User: A phenylalanine sits between a lysine and a glutamate on one helix of my target, an Rrf2 family transcriptional regulator. How does the starting minibinder meet that site?

Target: MLSKKTRYAIKALTKLAKEFQKGPILISDISKTERIPQKFLEAILLELKNAGILNSKKGKGGGYYLIKKPEEVDLANIIRLFDGAIALLPCVSIKYYERCDECVDEALCGFRDIIREVRDNTLKILKESTLQDIIQREDSLKA

Starting binder: GDEEEERELFELIWDLVQRVPNGEYDRWDEENREWVAKYIQEFLDDDPGLSEEQKERFREILERLRRLR

The two are predicted to dock like this:
Amino acid sequence: MLSKKTRYAIKALTKLAKEFQKGPILISDISKTERIPQKFLEAILLELKNAGILNSKKGKGGGYYLIKKPEEVDLANIIRLFDGAIALLPCVSIKYYERCDECVDEALCGFRDIIREVRDNTLKILKESTLQDIIQREDSLKA
Amino acid sequence: GDEEEERELFELIWDLVQRVPNGEYDRWDEENREWVAKYIQEFLDDDPGLSEEQKERFREILERLRRLR
């Protein structure tokens, strides 16, 4: 389940992606437009800046802007940054693997094998979905 | 909601300051350092159940941030 901070991050990033290379956007404008509490947004934007996804400009005419192209920022990366592992069970986590206490033999656990397939497909979709894809889907839904 | 938002904000700030290698906060803009220092001070003042280890870590970070001004 996506945390509130991850949902806010995706909303803020989508706004910045729509304005890619059109100049910095003030944090107050992002907060108002996306209805994100500004204190949360400050922390989220600094985290994204530290991750090299965006930068800021001080002073009048300043604000935040993407430095990576919208098509280079995938949802899997964003979700991992704020929520960590993308897995349904500990025993199928690539990054945070834990043996399931109930499983006698993981290699022969049919349920685990199904859940692993679900995780792999979910991860594939998220890796293939970028901020640019979000914008395109929104444009199609408005049609 | 309010308690969940405060907990998530604490987690964001905690993760943010822990991920900076060698405590090199000079790479942040002054405004970012001031904002983070303000929140660290608020967490120390309000004591939302911080461990002694967390308090000591926050005090170290706060001192570093204020020295860079």

Advisor: The binder's first helix runs past that residue, Phe40, and the target's Lys4, Lys5, Ala43 and Glu47. A loop and the second helix meet the target's Glu42, Leu46, Lys49 and Asn50. All structures here, and whether binding rises or falls, come from computation, with no measurement to confirm them.

User: What happens with aspartate in place of the binder's Glu5 and valine in place of Leu16?

Advisor: The pair is predicted to be harmful. Glu5 originally forms a salt bridge with the target's Lys4, while Leu16 rests against its Leu46 and Glu47. Shorter side chains may not reach, but this candidate has no reliable modelled pose, and neither mutation can be singled out.

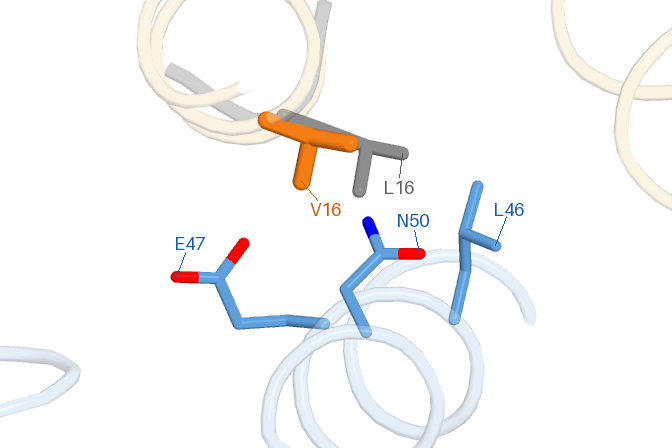
Valine in place of Leu16 near the target's Leu46, Glu47 and Asn50, with the old side chain gray, the new one orange and target residues blue. The close-ups each come from a single predicted structure, whose polar contacts are dashed; the description keeps to bonds found in a majority of the models.

User: Phenylalanine in place of Leu9, with methionine in place of Trp35?

Advisor: These are predicted to be very helpful, and the candidate becomes the running best. Leu9 touches only the target's Lys39, whereas Phe9 also reaches Phe40, plausibly a favorable meeting of aromatic rings. Met35 keeps tryptophan's packing against the target's Glu42 and Leu46, but gives up Ala43 and a hydrogen bond to Glu42. How the gain divides between them is unclear.

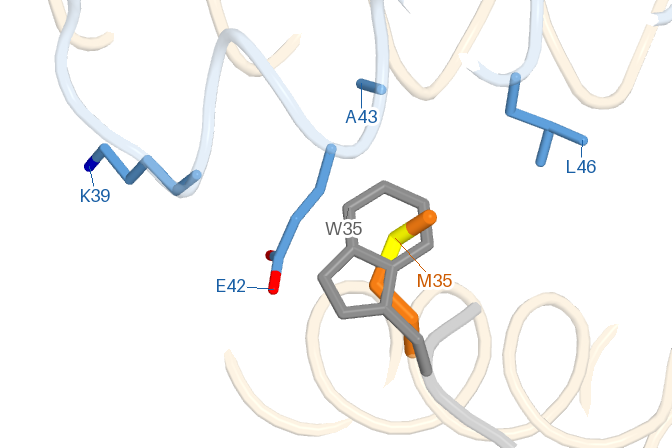
Methionine in place of Trp35, with the target's Lys39, Glu42, Ala43 and Leu46.

User: How about glutamate in place of Leu16?

Advisor: It is predicted to be severely harmful. In the running best, leucine covers the target's Ala43, Leu46 and Glu47. Glutamate touches only Glu47, so it probably both sacrifices nonpolar packing and brings repulsion between negative charges.

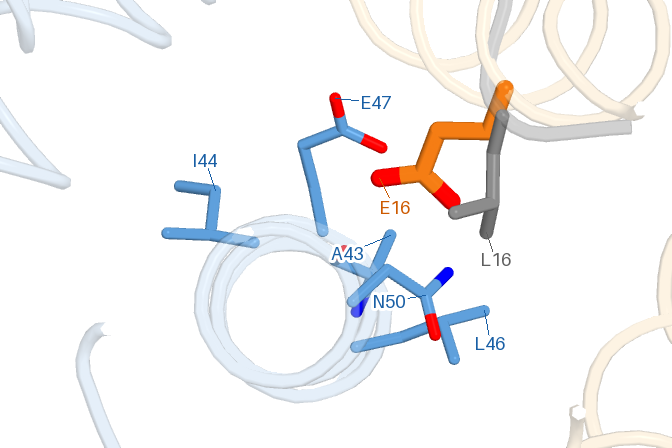
Glutamate in place of Leu16, beside the target's Ala43, Ile44, Leu46, Glu47 and Asn50.

User: And phenylalanine in place of Glu5?

Advisor: That mutation is predicted to be harmful. The ring lies against the target's Pro37, Lys39 and Phe40, but the salt bridge to Lys4 disappears, as does a hydrogen bond from the binder's Glu8 to the target's Lys5 backbone. Added packing apparently cannot replace those polar links.

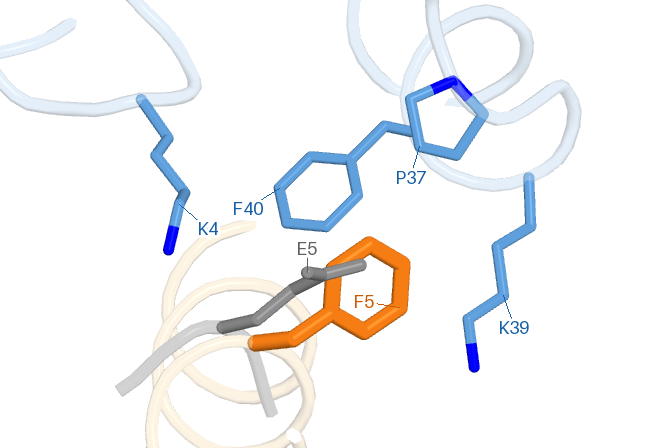
Phenylalanine in place of Glu5, among the target's Lys4, Pro37, Lys39 and Phe40.

User: What about glutamine in place of Glu8 and threonine in place of Tyr39?

Advisor: Together they are predicted to be harmful. Gln8 still lies against the target's Ser3, Lys4 and Phe40, but lacks glutamate's hydrogen bonds to the backbone of Lys4 and Lys5. The small Thr39 loses tyrosine's packing on the target's Lys39 and its hydrogen bond to Glu42. Either loss could be responsible.

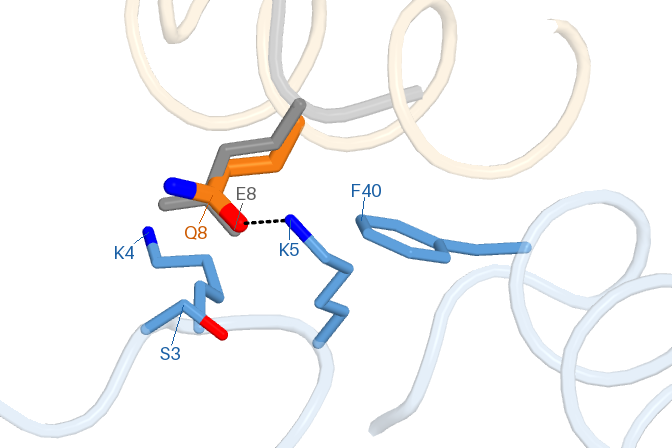
Glutamine in place of Glu8, with the target's Ser3, Lys4, Lys5 and Phe40.

User: Asparagine in place of Asp15?

Advisor: The change is predicted to be helpful and joins Phe9 and Met35 in the running best. It removes a negative charge, but neither side chain makes lasting contact with the target, so the contacts leave the gain unexplained.

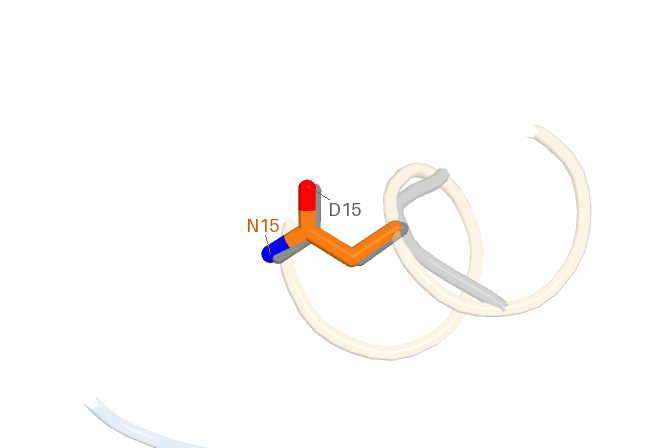
Asparagine in place of Asp15, with no target residue close enough to draw.

User: And aspartate in place of Asn32?

Advisor: It is predicted to be helpful, and is carried forward. Asparagine rests on the target's Leu46. Aspartate keeps that contact and adds a salt bridge to Lys49, a likely source of the gain. Nearby, the backbone of the binder's Arg27 also picks up a hydrogen bond to that lysine, although Arg19 loses one to the target's Leu81 backbone.

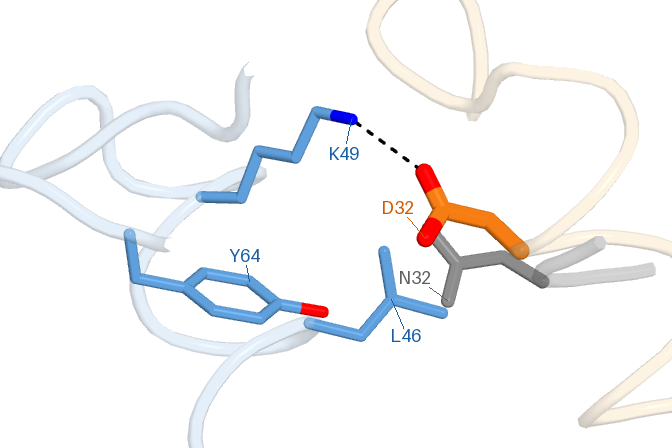
Aspartate in place of Asn32, near the target's Leu46, Lys49 and Tyr64.

User: Suppose there is tyrosine in place of Glu8 and tryptophan in place of Ile13.

Advisor: This combination is predicted to be very harmful. Tyr8 loses glutamate's contact with the target's Ser3 and its hydrogen bond to the Lys4 backbone. Where Ile13 only grazes the target's Ala43, Trp13 meets Glu42, Ala43 and Leu46 and bonds to the Lys39 backbone. Yet the binder's Leu12 loses Ile44 and Phe82 on the target, and Glu11 loses its salt bridge to Lys5. The added bulk may shift the helix.

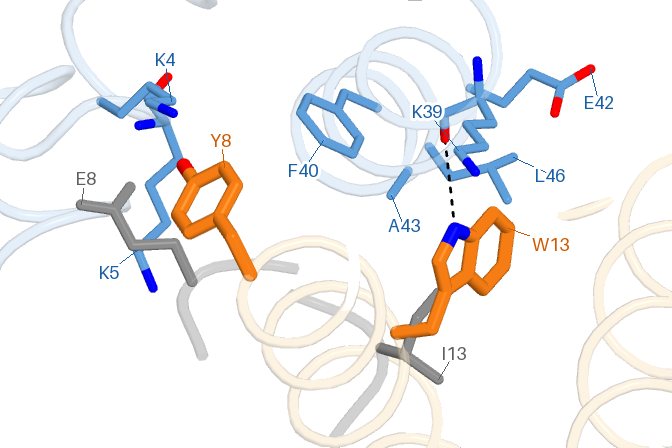
Tyrosine in place of Glu8 and tryptophan in place of Ile13, with target residues including Lys4, Lys5, Phe40 and Ala43.

User: Methionine in place of Ile13, plus lysine in place of Arg19?

Advisor: The two are predicted to be harmful. Methionine, like isoleucine, just brushes the target's Ala43. Lysine retains arginine's salt bridge to the target's Glu47 but no longer touches Asn50, and the binder's Arg27 stops packing against Lys49. Arginine's longer reach may matter, though this candidate doesn't isolate it.

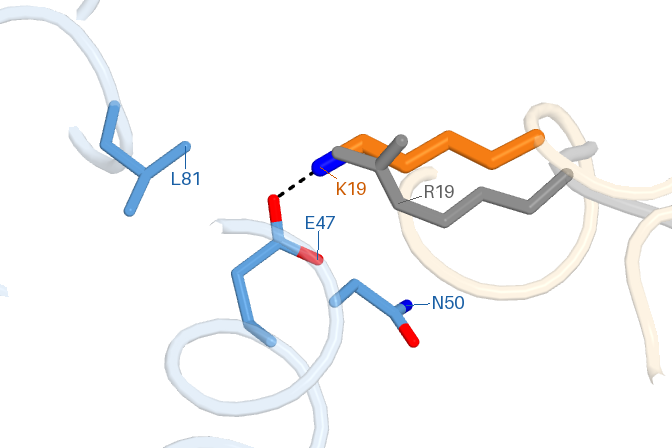
Lysine in place of Arg19, near the target's Glu47, Asn50 and Leu81.

User: What does alanine in place of Phe9 do?

Advisor: It is predicted to be strongly harmful. Alanine still touches the target's Phe40 but cannot reach Lys39, and the binder's Glu8, Leu12 and Leu16 each lose some packing. This suggests that the ring helps seat the whole first helix.

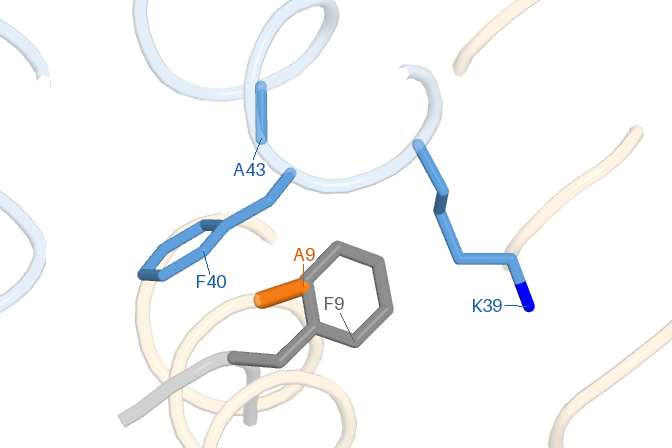
Alanine in place of Phe9, facing the target's Lys39, Phe40 and Ala43.

User: Asparagine in place of Ile13 and tyrosine in place of Arg27?

Advisor: Jointly they are predicted to be highly harmful. Asn13 gives up isoleucine's faint contact with the target's Ala43. Tyr27 preserves the backbone hydrogen bond to the target's Lys49, but not arginine's packing against Lys49 and Asn50. The binder's Glu6 also loses its salt bridge to Lys39. Either mutation may contribute.

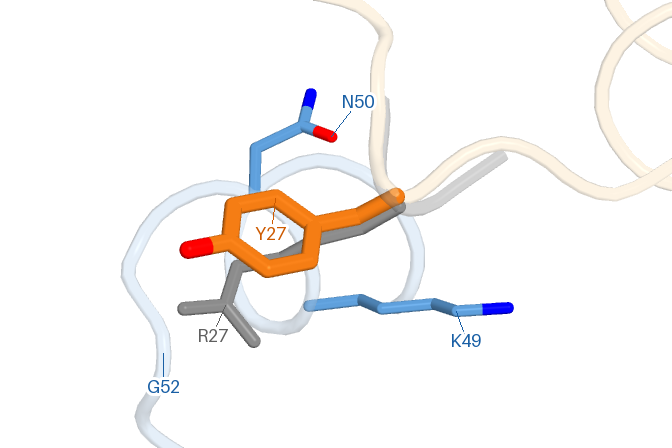
Tyrosine in place of Arg27, by the target's Lys49, Asn50 and Gly52.

User: And histidine in place of Ile13, on its own?

Advisor: That is predicted to be very harmful. Histidine makes fuller contact with the target's Ala43 than isoleucine does, while the bridge from the binder's Glu6 to Lys39 again disappears. The contacts hardly explain so large a drop. Isoleucine may support the binder's own fold, which would fit the other candidates altered here.

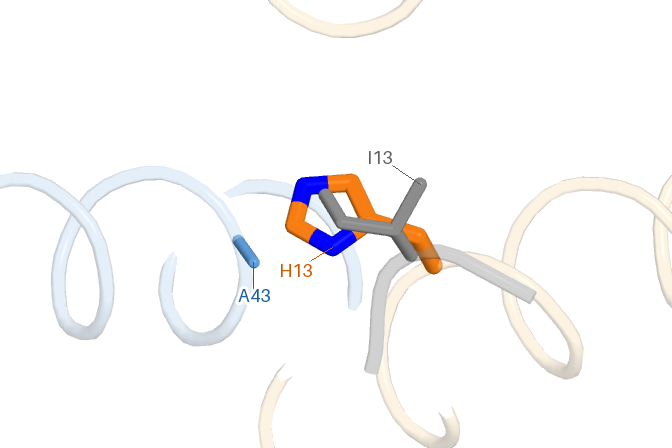
Histidine in place of Ile13, next to the target's Ala43.

User: Isoleucine in place of Leu12?

Advisor: The swap is predicted to be harmful. Leucine nestles among the target's Lys5, Phe40, Ala43, Ile44 and Phe82, and isoleucine misses Ile44 and Phe82. The two are the same size, but isoleucine branches nearer the backbone and probably fills this hollow less well.

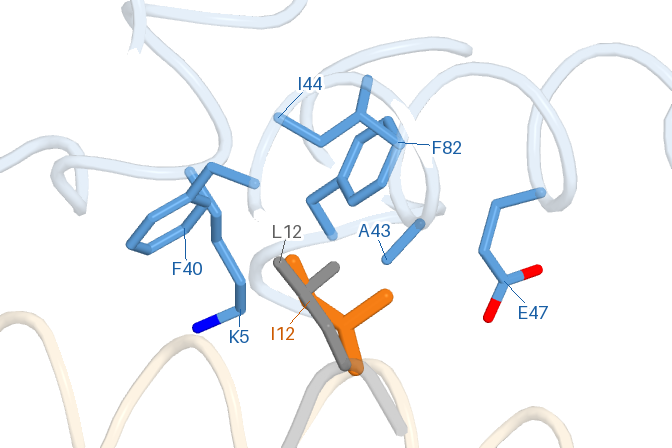
Isoleucine in place of Leu12, amid the target's Lys5, Phe40, Ala43, Ile44, Glu47 and Phe82.

User: Phenylalanine in place of Leu16?

Advisor: It is predicted to be harmful. The ring touches the target's Ala43, Leu46 and Glu47 just as leucine does, but the binder's Leu12, Arg19 and Arg27 lose their respective contacts with Ile44, Asn50 and Lys49. A larger side chain may hold its neighbors away from the surface.

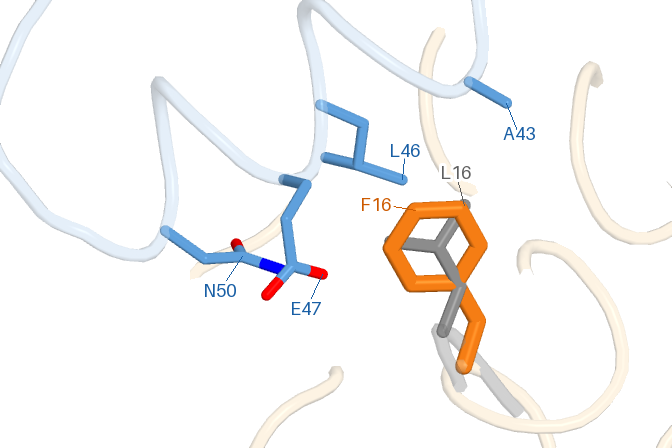
Phenylalanine in place of Leu16, with the target's Ala43, Leu46, Glu47 and Asn50.

User: What about glycine in place of both Met35 and Val36?

Advisor: This candidate's mutations are predicted to be severely harmful. Met35 lies against the target's Glu42 and Leu46, and Val36 skims Leu46, while neither glycine holds a contact. Adjacent glycines are also likely to loosen the second helix.

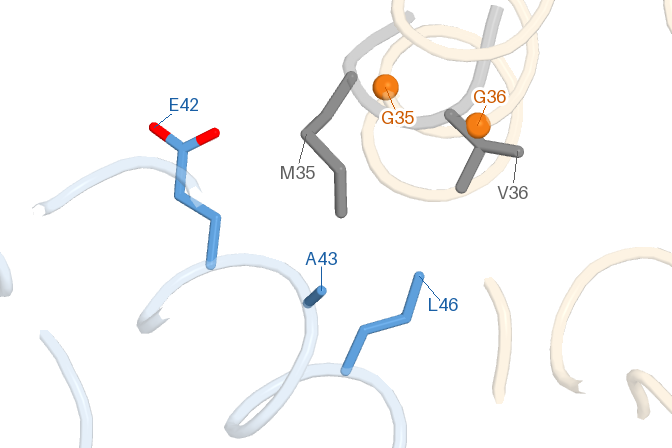
Glycine in place of Met35 and Val36, opposite the target's Glu42, Ala43 and Leu46.

User: And glutamine in place of Glu24?

Advisor: It is predicted to be harmless, but about level with the running best, so it is not kept. Glu24 only grazes the target's Asn50, and glutamine has no stable contact. Despite some shifted contacts at the binder's Arg19 and Arg27, this loop charge seems to matter little.

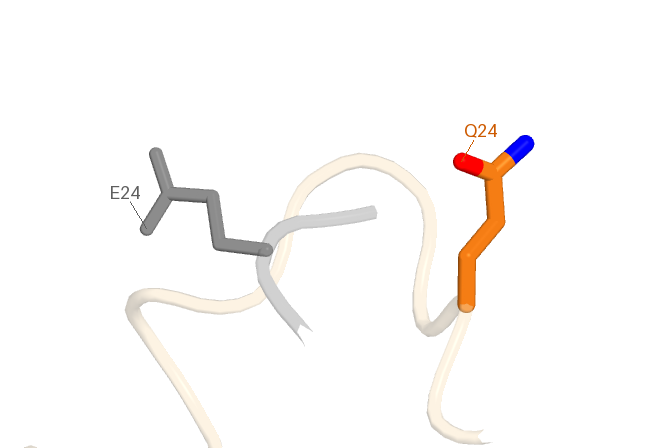
Glutamine in place of Glu24, with the old binder overlaid on the new pose and no target residue near enough to draw.

User: Which design is best overall, and what does this target want?

Advisor: The best carries Phe9, Asn15, Asp32 and Met35. It is predicted to bind far better than the starting binder, with a confidently modelled interface.

Best design: GDEEEEREFFELIWNLVQRVPNGEYDRWDEEDREMVAKYIQEFLDDDPGLSEEQKERFREILERLRRLR

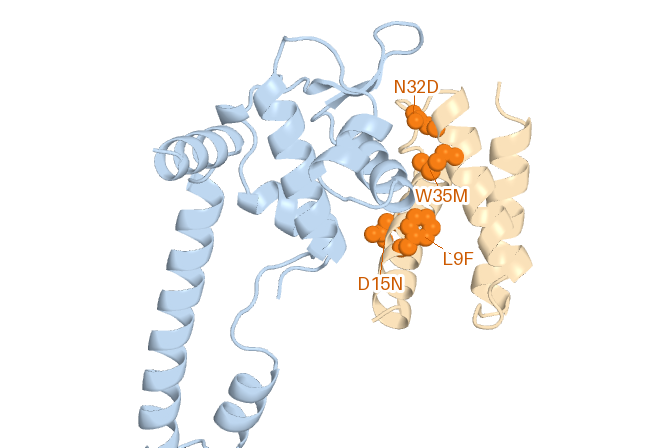
The whole final complex, target pale blue and binder pale orange, with side chains that differ from the start as orange spheres.

The predictions favor a well-fitted nonpolar center. On the binder, that means Phe9 against the target's Lys39 and Phe40, Leu12 reaching Ile44 and Phe82, and Leu16 over Ala43 and Leu46. Met35 and Tyr39 flank the target's Glu42, though both are judged only in paired mutations.

Around that center they favor complementary charges: the binder's Glu5, Glu6 and Glu11 for the target's Lys4, Lys39 and Lys5, Asp29 and Asp32 for Lys49, and Arg19 for Glu47. The best design also bonds Glu8 to the target's backbone, retains Ile13 and has neutral asparagine at binder position 15.

They argue against an acid or an aromatic ring at binder position 16, alanine at 9, isoleucine at 12, histidine at 13, trading Glu5's charge for a ring, and paired glycines in the second helix.